Designing a minibinder against a DUF1499 domain-containing protein from Oceanospirillum

Target sequence: MLKCAYLKTSLSILAIITFLSGCMHHVPELGVQNNRLSPCPETPNCVNSHPETPDSQKVAPIFYTAKQSLAYARLEKLLRSHEDAIIVSREPNLYLRADFRTPILGFIDDVEFFFQVPGVIAVRSASRIGYSDLGTNRRRIEKLRKEFSVVIAEPDTSDASIERALLTE

Starting binder sequence: MRRLTEEERAELLRLMEEVFKRMGVTDPATSREWFEAFIAQFPDDITFEEAKRLIERLREYFR

Predicted complex (target, then binder):
Amino acid sequence: MLKCAYLKTSLSILAIITFLSGCMHHVPELGVQNNRLSPCPETPNCVNSHPETPDSQKVAPIFYTAKQSLAYARLEKLLRSHEDAIIVSREPNLYLRADFRTPILGFIDDVEFFFQVPGVIAVRSASRIGYSDLGTNRRRIEKLRKEFSVVIAEPDTSDASIERALLTE
Amino acid sequence: MRRLTEEERAELLRLMEEVFKRMGVTDPATSREWFEAFIAQFPDDITFEEAKRLIERLREYFR
Repeated sequence: MLKCAYLKTSLSILAIITFLSGCMHHVPELGVQNNRLSPCPETPNCVNSHPETPDSQKVAPIFYTAKQSLAYARLEKLLRSHEDAIIVSREPNLYLRADFRTPILGFIDDVEFFFQVPGVIAVRSASRIGYSDLGTNRRRIEKLRKEFSVVIAEPDTSDASIERALLTE
Repeated sequence: MRRLTEEERAELLRLMEEVFKRMGVTDPATSREWFEAFIAQFPDDITFEEAKRLIERLREYFR
């Protein structure tokens, strides 16, 4: 309580939040609750696709048109191809969370994907520690979105190959 | 191999804005940012009709 009050009295919100945030660090609850990913904390080291997210932290979700099970499998495969990422939580066809390690100091960013409805993957990418990520979490989501668009377009040798044959009729 | 024209992109944006409103996004700057992210996920050779079908599928998912 007192530390939040001090933050509100700052003339330089960036400098004061950095100084005081060292006392307020904690890992927010992760995962899916109430059919959504957790909100971002107020620090500028989190992005979230939920529509109520403040504009400074808001990112687009990931879109797809394939079956949800295929999209989930392709996202999981994509994440496993990243040397800086380790999948740490899975709910088949619904949820993935990966720890991304930054290249310089090895800080951990929590990256979450929620297959909220067919065609849309809700995303959240947040640093565990620090105040500013210098845009890292936003750039990661943008990069993953582009990479996912490539891998989801590849033929699947199972159900997708059958569906592709039907679509080309 | 036809690419989307500016007129086709403008029409797709209008259609996609309805989807964004159903997702709770009403801010025009956010809508344009999200549309650019959506369109960037298309294959380079997607046709207008294919993109339109993708948007209509999303529209049905959001009521």

Every structure and outcome here is a computational prediction, untested by experiment.

1. Phe38Met, in the binder's second helix, is computed to be strongly favorable. The starting binder has no reliable placement on the target, whereas this candidate settles with Met38 against target Phe63. A flexible methionine may fit beside that ring more easily than a rigid phenylalanine. This becomes the working design.

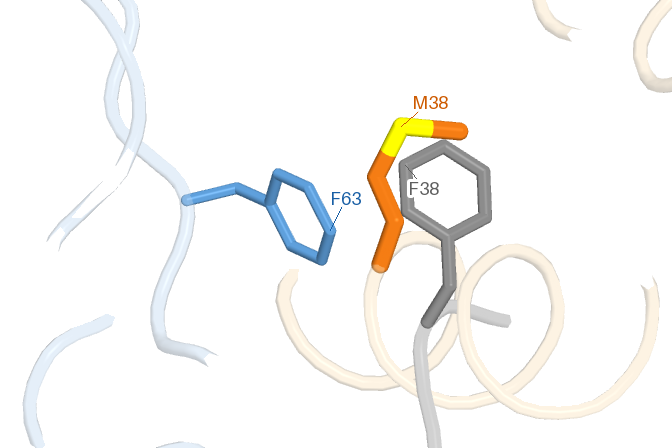
Phe38Met beside target Phe63, with the old side chain in gray, the new one in orange and the target in blue. Dashes in these pictures mark polar contacts in a single prediction; the text follows the consensus of the predictions, so the two can differ.

2. Gln41Trp/Pro43Tyr is computed to be strongly unfavorable and is dropped. Binder Gln41 normally hydrogen-bonds to the backbone of target Phe63 and rests against Phe63, Arg145 and Ser149, while Pro43, in the following loop, only grazes the target. The candidate has no dependable binding position. Losing the glutamine's hydrogen bond or the proline's rigidity could be responsible.

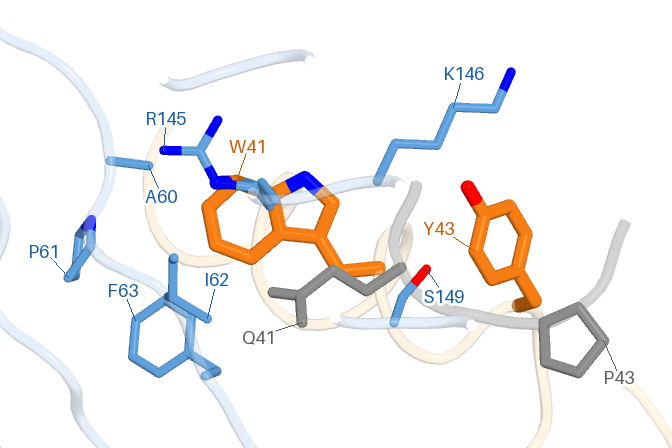
Gln41Trp/Pro43Tyr, with target residues including Phe63, Arg145 and Ser149.

3. Trp34Tyr, in helix 2, is computed to be favorable and joins the working design. Tryptophan lies against target Pro51, Ala60, Pro61 and Phe63. Tyrosine meets Lys58, Ala60 and Pro61 and adds a hydrogen bond to the Ser49 backbone. Binder Met23 also gains contact with target Phe63, and binder Leu54 with target Val151, so the smaller ring may let the binder seat better.

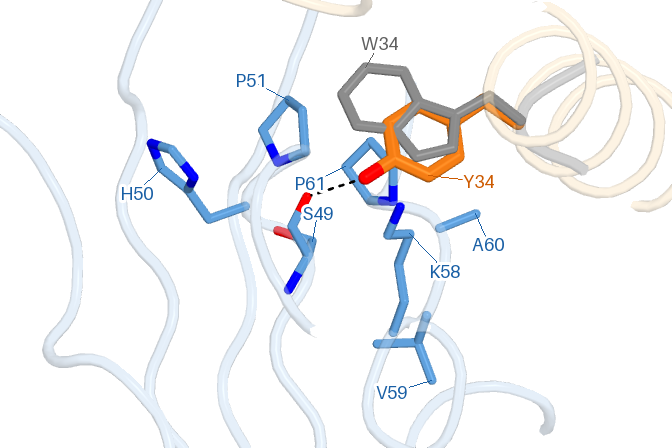
Trp34Tyr among target Ser49, Pro51, Lys58, Ala60 and Pro61.

4. For Tyr34Asn/Phe42Ile, the computed effect is strongly unfavorable, and neither change is kept. The pair removes the ring lying on target Ala60 and Pro61 and shrinks a binder loop residue that touches target Val150. No convincing complex remains, and the cost cannot be divided between the two changes.

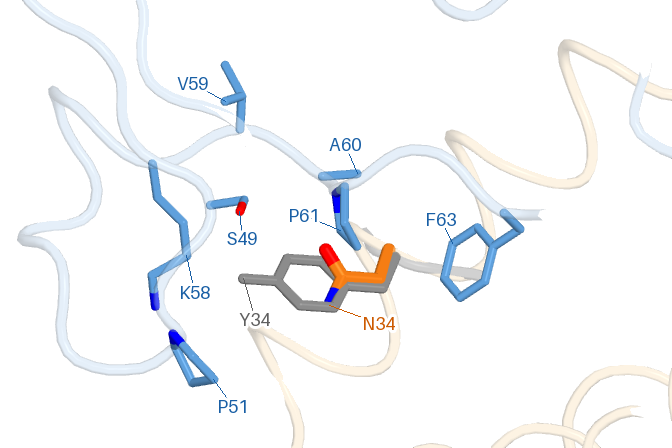
Tyr34Asn overlaid on the working design's pose, near target Ser49, Ala60 and Pro61.

5. Asp27Asn/Arg57Ser is computed to be very unfavorable and is discarded. Binder Asp27, in a loop, just reaches target Lys58, while Arg57, in helix 3, leans on target Thr65 and forms a salt bridge with Asp159. With both binder charges gone, the placement becomes uncertain. Arginine has more contacts to lose, but neither change is tested alone.

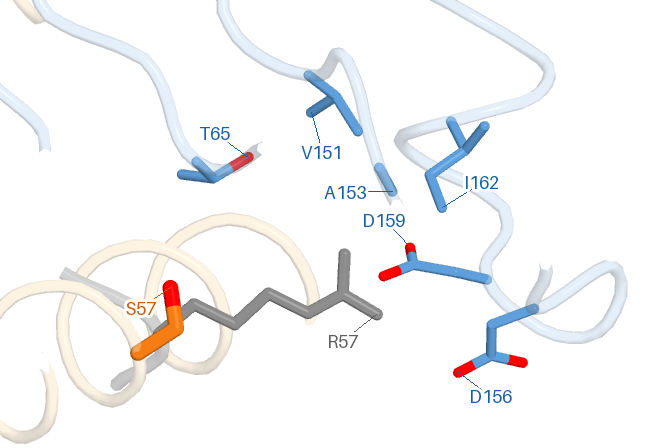
Arg57Ser superimposed on the working design's pose, near target Thr65 and Asp159.

6. Met16Phe, in helix 1, is computed to be unfavorable by a wide margin, so methionine stays. Met16 brushes target Phe63, but the phenylalanine makes no lasting target contact. The binder shifts: its Phe20 and Met23 leave target Phe63, and Met23 also trades Val120 for Pro51. The bulkier ring may disturb this hydrophobic cluster.

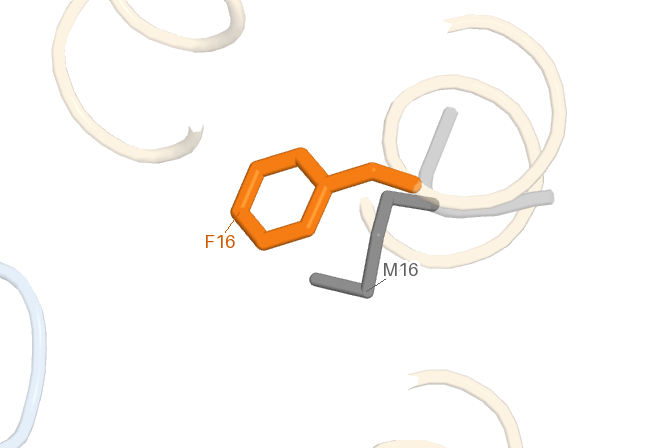
Met16Phe with the old binder overlaid on the new pose and no target residue near enough to draw.

7. Glu33Leu/Tyr61Lys is computed to be favorable, and both changes enter the working design. In helix 2, Glu33 only skims target Lys58, Val59, Ala60 and Arg138, whereas leucine nestles against Lys58 and Val59. In helix 3, Lys61 preserves the tyrosine's hydrogen bonds to the target backbone at Thr65 and Ala66, and its packing with Thr65, Pro118 and Gly119. Binder Tyr34 and Leu54 lose touch with target Lys58 and Val151, respectively. Better nonpolar packing at 33 is plausible, but either change could supply the gain.

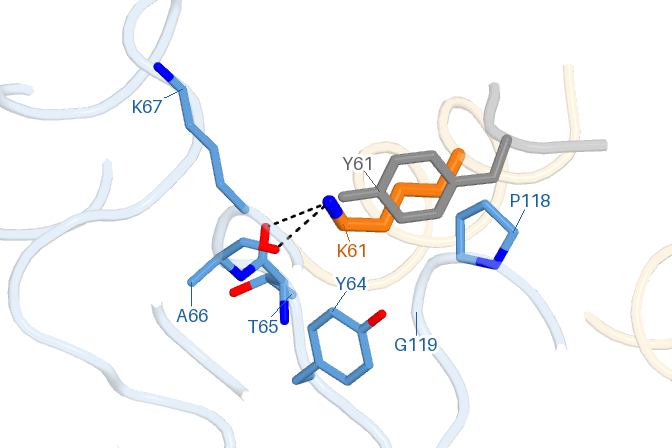
Tyr61Lys beside target Thr65, Ala66, Pro118 and Gly119.

8. On the updated working design, Met16Phe is computed to be unfavorable and is left out. Here methionine has no persistent target contact, while phenylalanine reaches target Phe63. That added contact does not explain the setback; the ring may fit poorly within the binder.

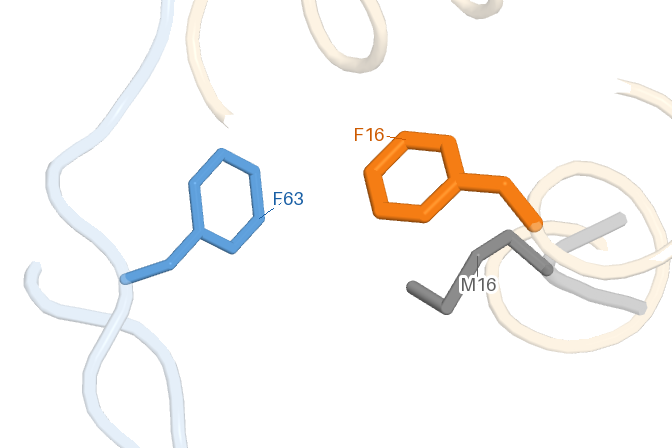
Met16Phe next to target Phe63.

9. Arg57Lys is computed to be roughly neutral, and arginine is retained. Lysine still rests on target Thr65 but lacks the hydrogen bond to its backbone. That bond seems dispensable when a long, positive side chain maintains the packing.

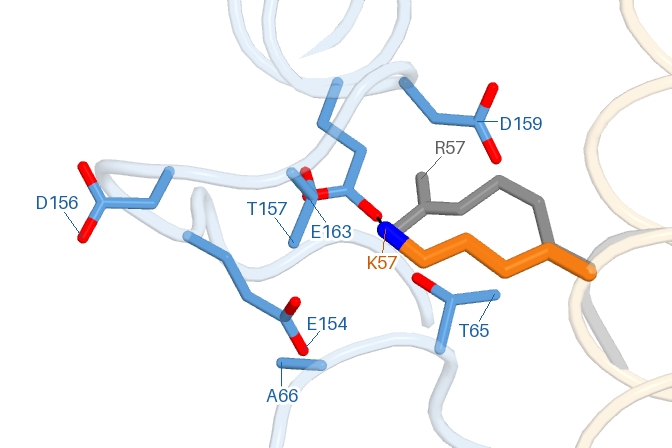
Arg57Lys, with target residues including Thr65, Asp156 and Asp159.

10. Leu13Phe, in helix 1, makes little computed difference and is not adopted. Neither side chain holds a contact with the target, which may be why one hydrophobic residue can stand in for the other.

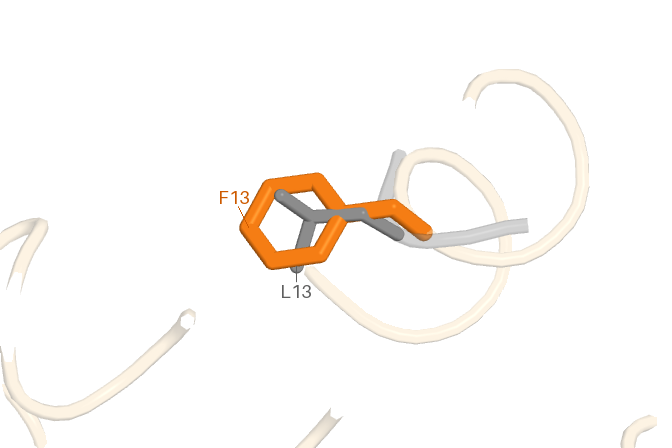
Leu13Phe, with no target residue close enough to show.

11. Tyr34Asp is computed to be highly unfavorable and is rejected. Tyrosine covers target Ala60, Pro61 and Phe63 and hydrogen-bonds to the Ser49 backbone; with aspartate, the binder finds no reliable position. A short, charged side chain probably cannot cover this nonpolar patch and is costly to remove from water.

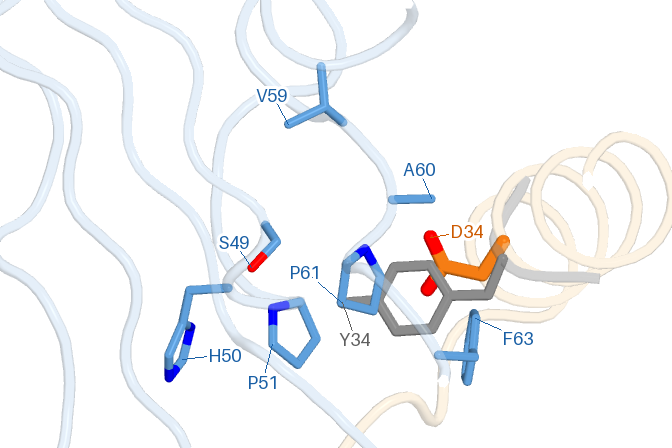
Tyr34Asp laid onto the working design's pose, near target Ser49, Ala60, Pro61 and Phe63.

12. The computed result for Leu33Arg/Asp44Tyr is unfavorable, leaving the working design as it is. Arg33 touches target Lys58 and hydrogen-bonds to its backbone, but gives up the leucine's Val59 contact and approaches target Arg138. Charge repulsion may outweigh the new bond. Binder loop position 44 has no stable target contact in either form, though an indirect effect remains possible.

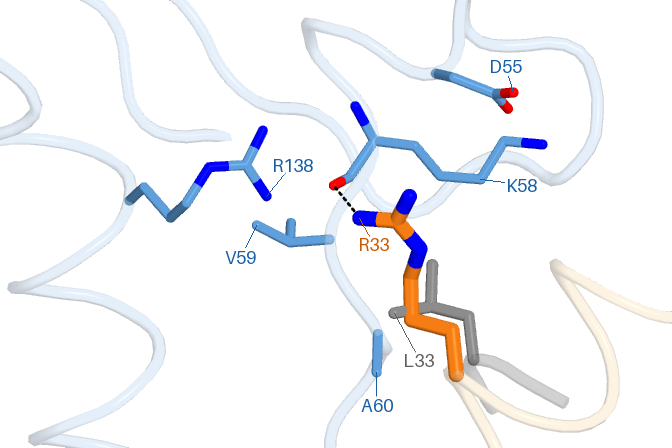
Leu33Arg near target Lys58, Val59 and Arg138.

13. Ala37Gly, in helix 2, is computed to be about neutral, so alanine remains. Its methyl group rests on target Arg145, whereas glycine only grazes Arg145 and Ala60. Binder Val25 leaves target Pro51, but binder Gln41 and Phe42 pick up target Ile152, perhaps offsetting the losses.

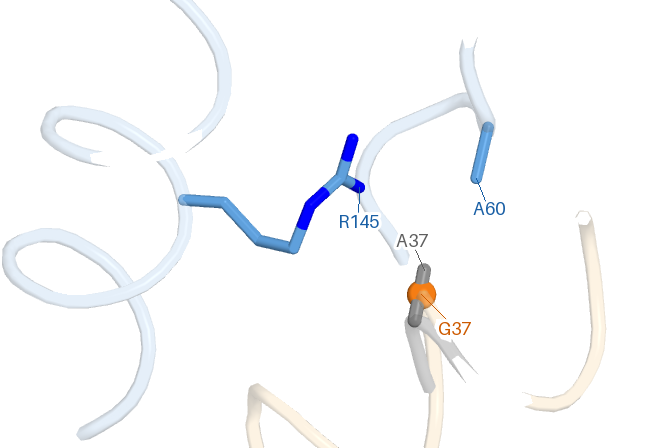
Ala37Gly beside target Ala60 and Arg145.

14. Thr30Tyr, in helix 2, is computed to be strongly unfavorable and is set aside. Threonine both touches and hydrogen-bonds to target Lys58. Tyrosine keeps the contact but bonds to Asp55 instead, and binder Leu33 comes away from target Lys58 and Val59. New contacts elsewhere, including a salt bridge from binder Arg53 to target Asp159, do not compensate. The ring may be too large here.

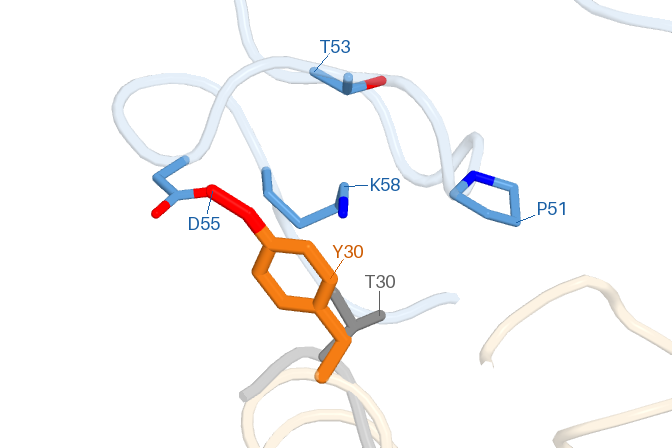
Thr30Tyr with target Pro51, Thr53, Asp55 and Lys58.

15. Together, Arg57Glu/Lys61Tyr are computed to be unfavorable and are not carried forward. Tyr61 makes the same contacts as lysine, while Glu57 loses the backbone hydrogen bond and most of the packing at target Thr65. This points toward position 57, where glutamate may also be repelled by nearby acidic target residues, although the pair does not isolate it.

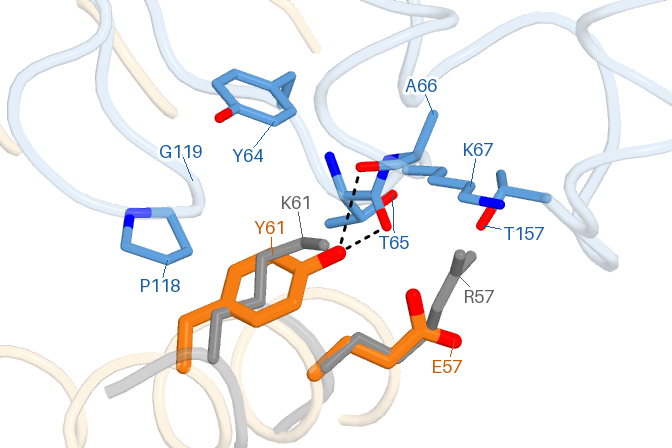
Arg57Glu/Lys61Tyr near target Thr65, Ala66, Pro118 and Gly119.

16. Tyr34Phe is computed to be essentially neutral, and tyrosine stays. Phenylalanine cannot hydrogen-bond to target Ser49, but it still covers Ala60 and Pro61 and touches Pro51 in place of Phe63. The ring therefore appears to matter more than the hydroxyl.

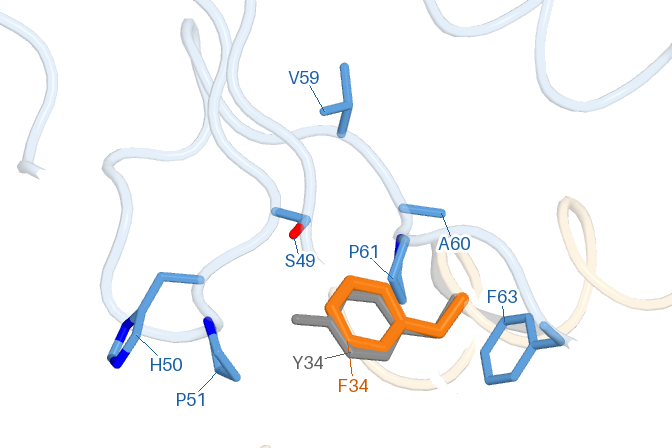
Tyr34Phe among target Ser49, Pro51, Ala60, Pro61 and Phe63.

17. With Lys61Glu, the computed effect is unfavorable, so lysine is kept. Glutamate retains only the contact with target Pro118, losing the backbone hydrogen bonds at Thr65 and Ala66 and the packing with Thr65 and Gly119. Lysine and tyrosine side chains can both donate hydrogen bonds to backbone carbonyls; the shorter, negative glutamate cannot, which may explain the decline.

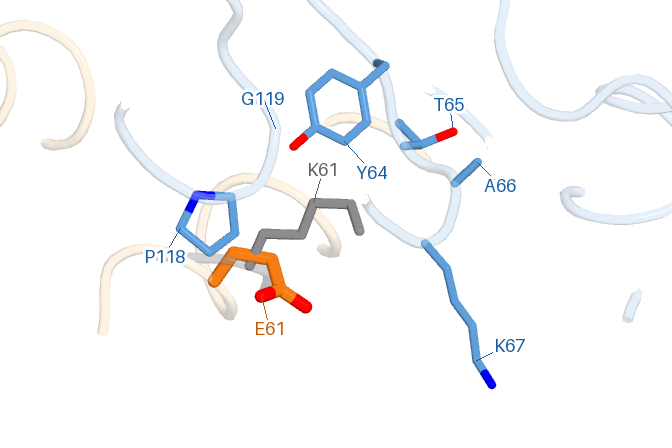
Lys61Glu beside target Thr65, Ala66, Pro118 and Gly119.

18. Tyr34Lys is computed to be strongly unfavorable and is dropped. Without the ring over target Ala60, Pro61 and Phe63, the binder has no well-defined placement. Both charge signs fare badly here while phenylalanine is tolerated, suggesting that the patch needs a broad nonpolar face.

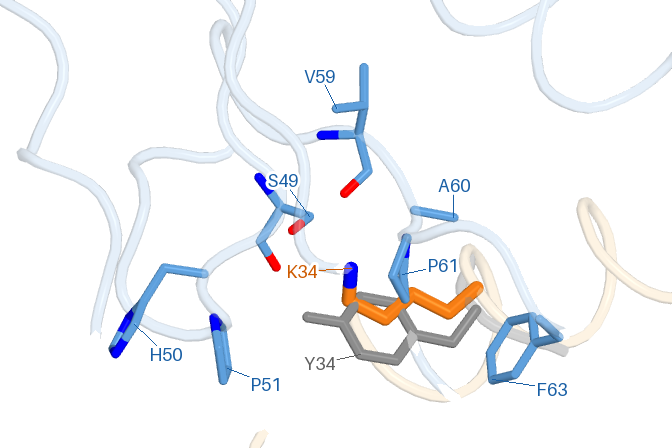
Tyr34Lys overlaid on the working design's pose, near target Ala60, Pro61 and Phe63.

19. Thr30Leu is computed to be very unfavorable, and threonine is retained. Leucine touches target Pro51 but loses both the packing and the hydrogen bond with Lys58. Despite some new contacts elsewhere, binder Phe20 leaves target Phe63, binder Val25 leaves target Pro51, and binder Tyr34 loses its bond to target Ser49. As with tyrosine, a larger residue lacking the Lys58 bond seems to unsettle other contacts.

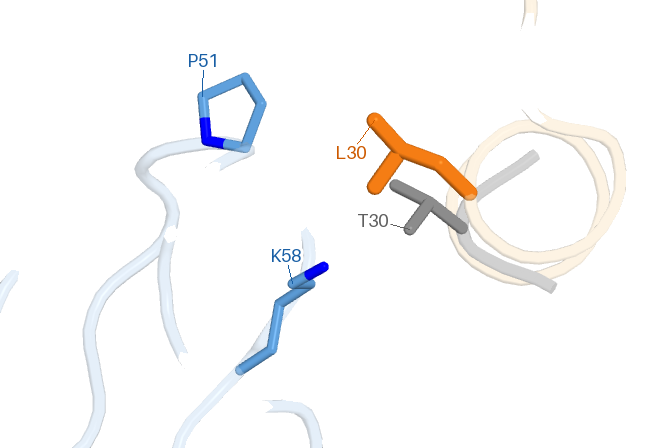
Thr30Leu with target Pro51 and Lys58.

The best design overall is candidate 7, which carries Glu33Leu/Trp34Tyr/Phe38Met/Tyr61Lys. It is computed to be far more favorable than the start and has a confidently predicted interface.

Final binder sequence: MRRLTEEERAELLRLMEEVFKRMGVTDPATSRLYFEAMIAQFPDDITFEEAKRLIERLREKFR

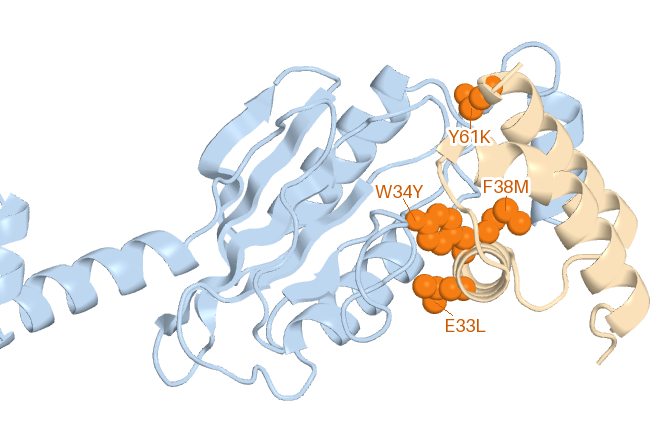
The whole final complex, with the target in pale blue, the binder in pale orange and side chains that differ from the start as orange spheres.

Against this target, the predictions favor a binder that surrounds target Phe63 with Phe20, Met23, Tyr34, Met38 and Gln41, the last also bonding to its backbone. Methionine is much preferred to phenylalanine at binder position 38. Position 34 does best with a single aromatic ring, tyrosine or phenylalanine, over target Ala60 and Pro61. Nearby, the predictions favor a small, hydrogen-bonding threonine at binder position 30, facing target Lys58, and leucine at 33 appears to suit Lys58 and Val59.

Along binder helix 3, the favored pattern is a long, positive side chain at 57 and a long hydrogen-bond donor at 61, both meeting target Thr65. Binder Leu54 and Leu58 also touch that threonine, and binder Phe62 covers target Val117 and Val120, though these positions are never varied.

The predictions argue against charge at binder position 34, bulk at 30, phenylalanine at 16 and glutamate at 61. With less certainty, because the evidence comes from paired changes, they also discourage arginine at 33, tryptophan at 41, and serine or glutamate at 57.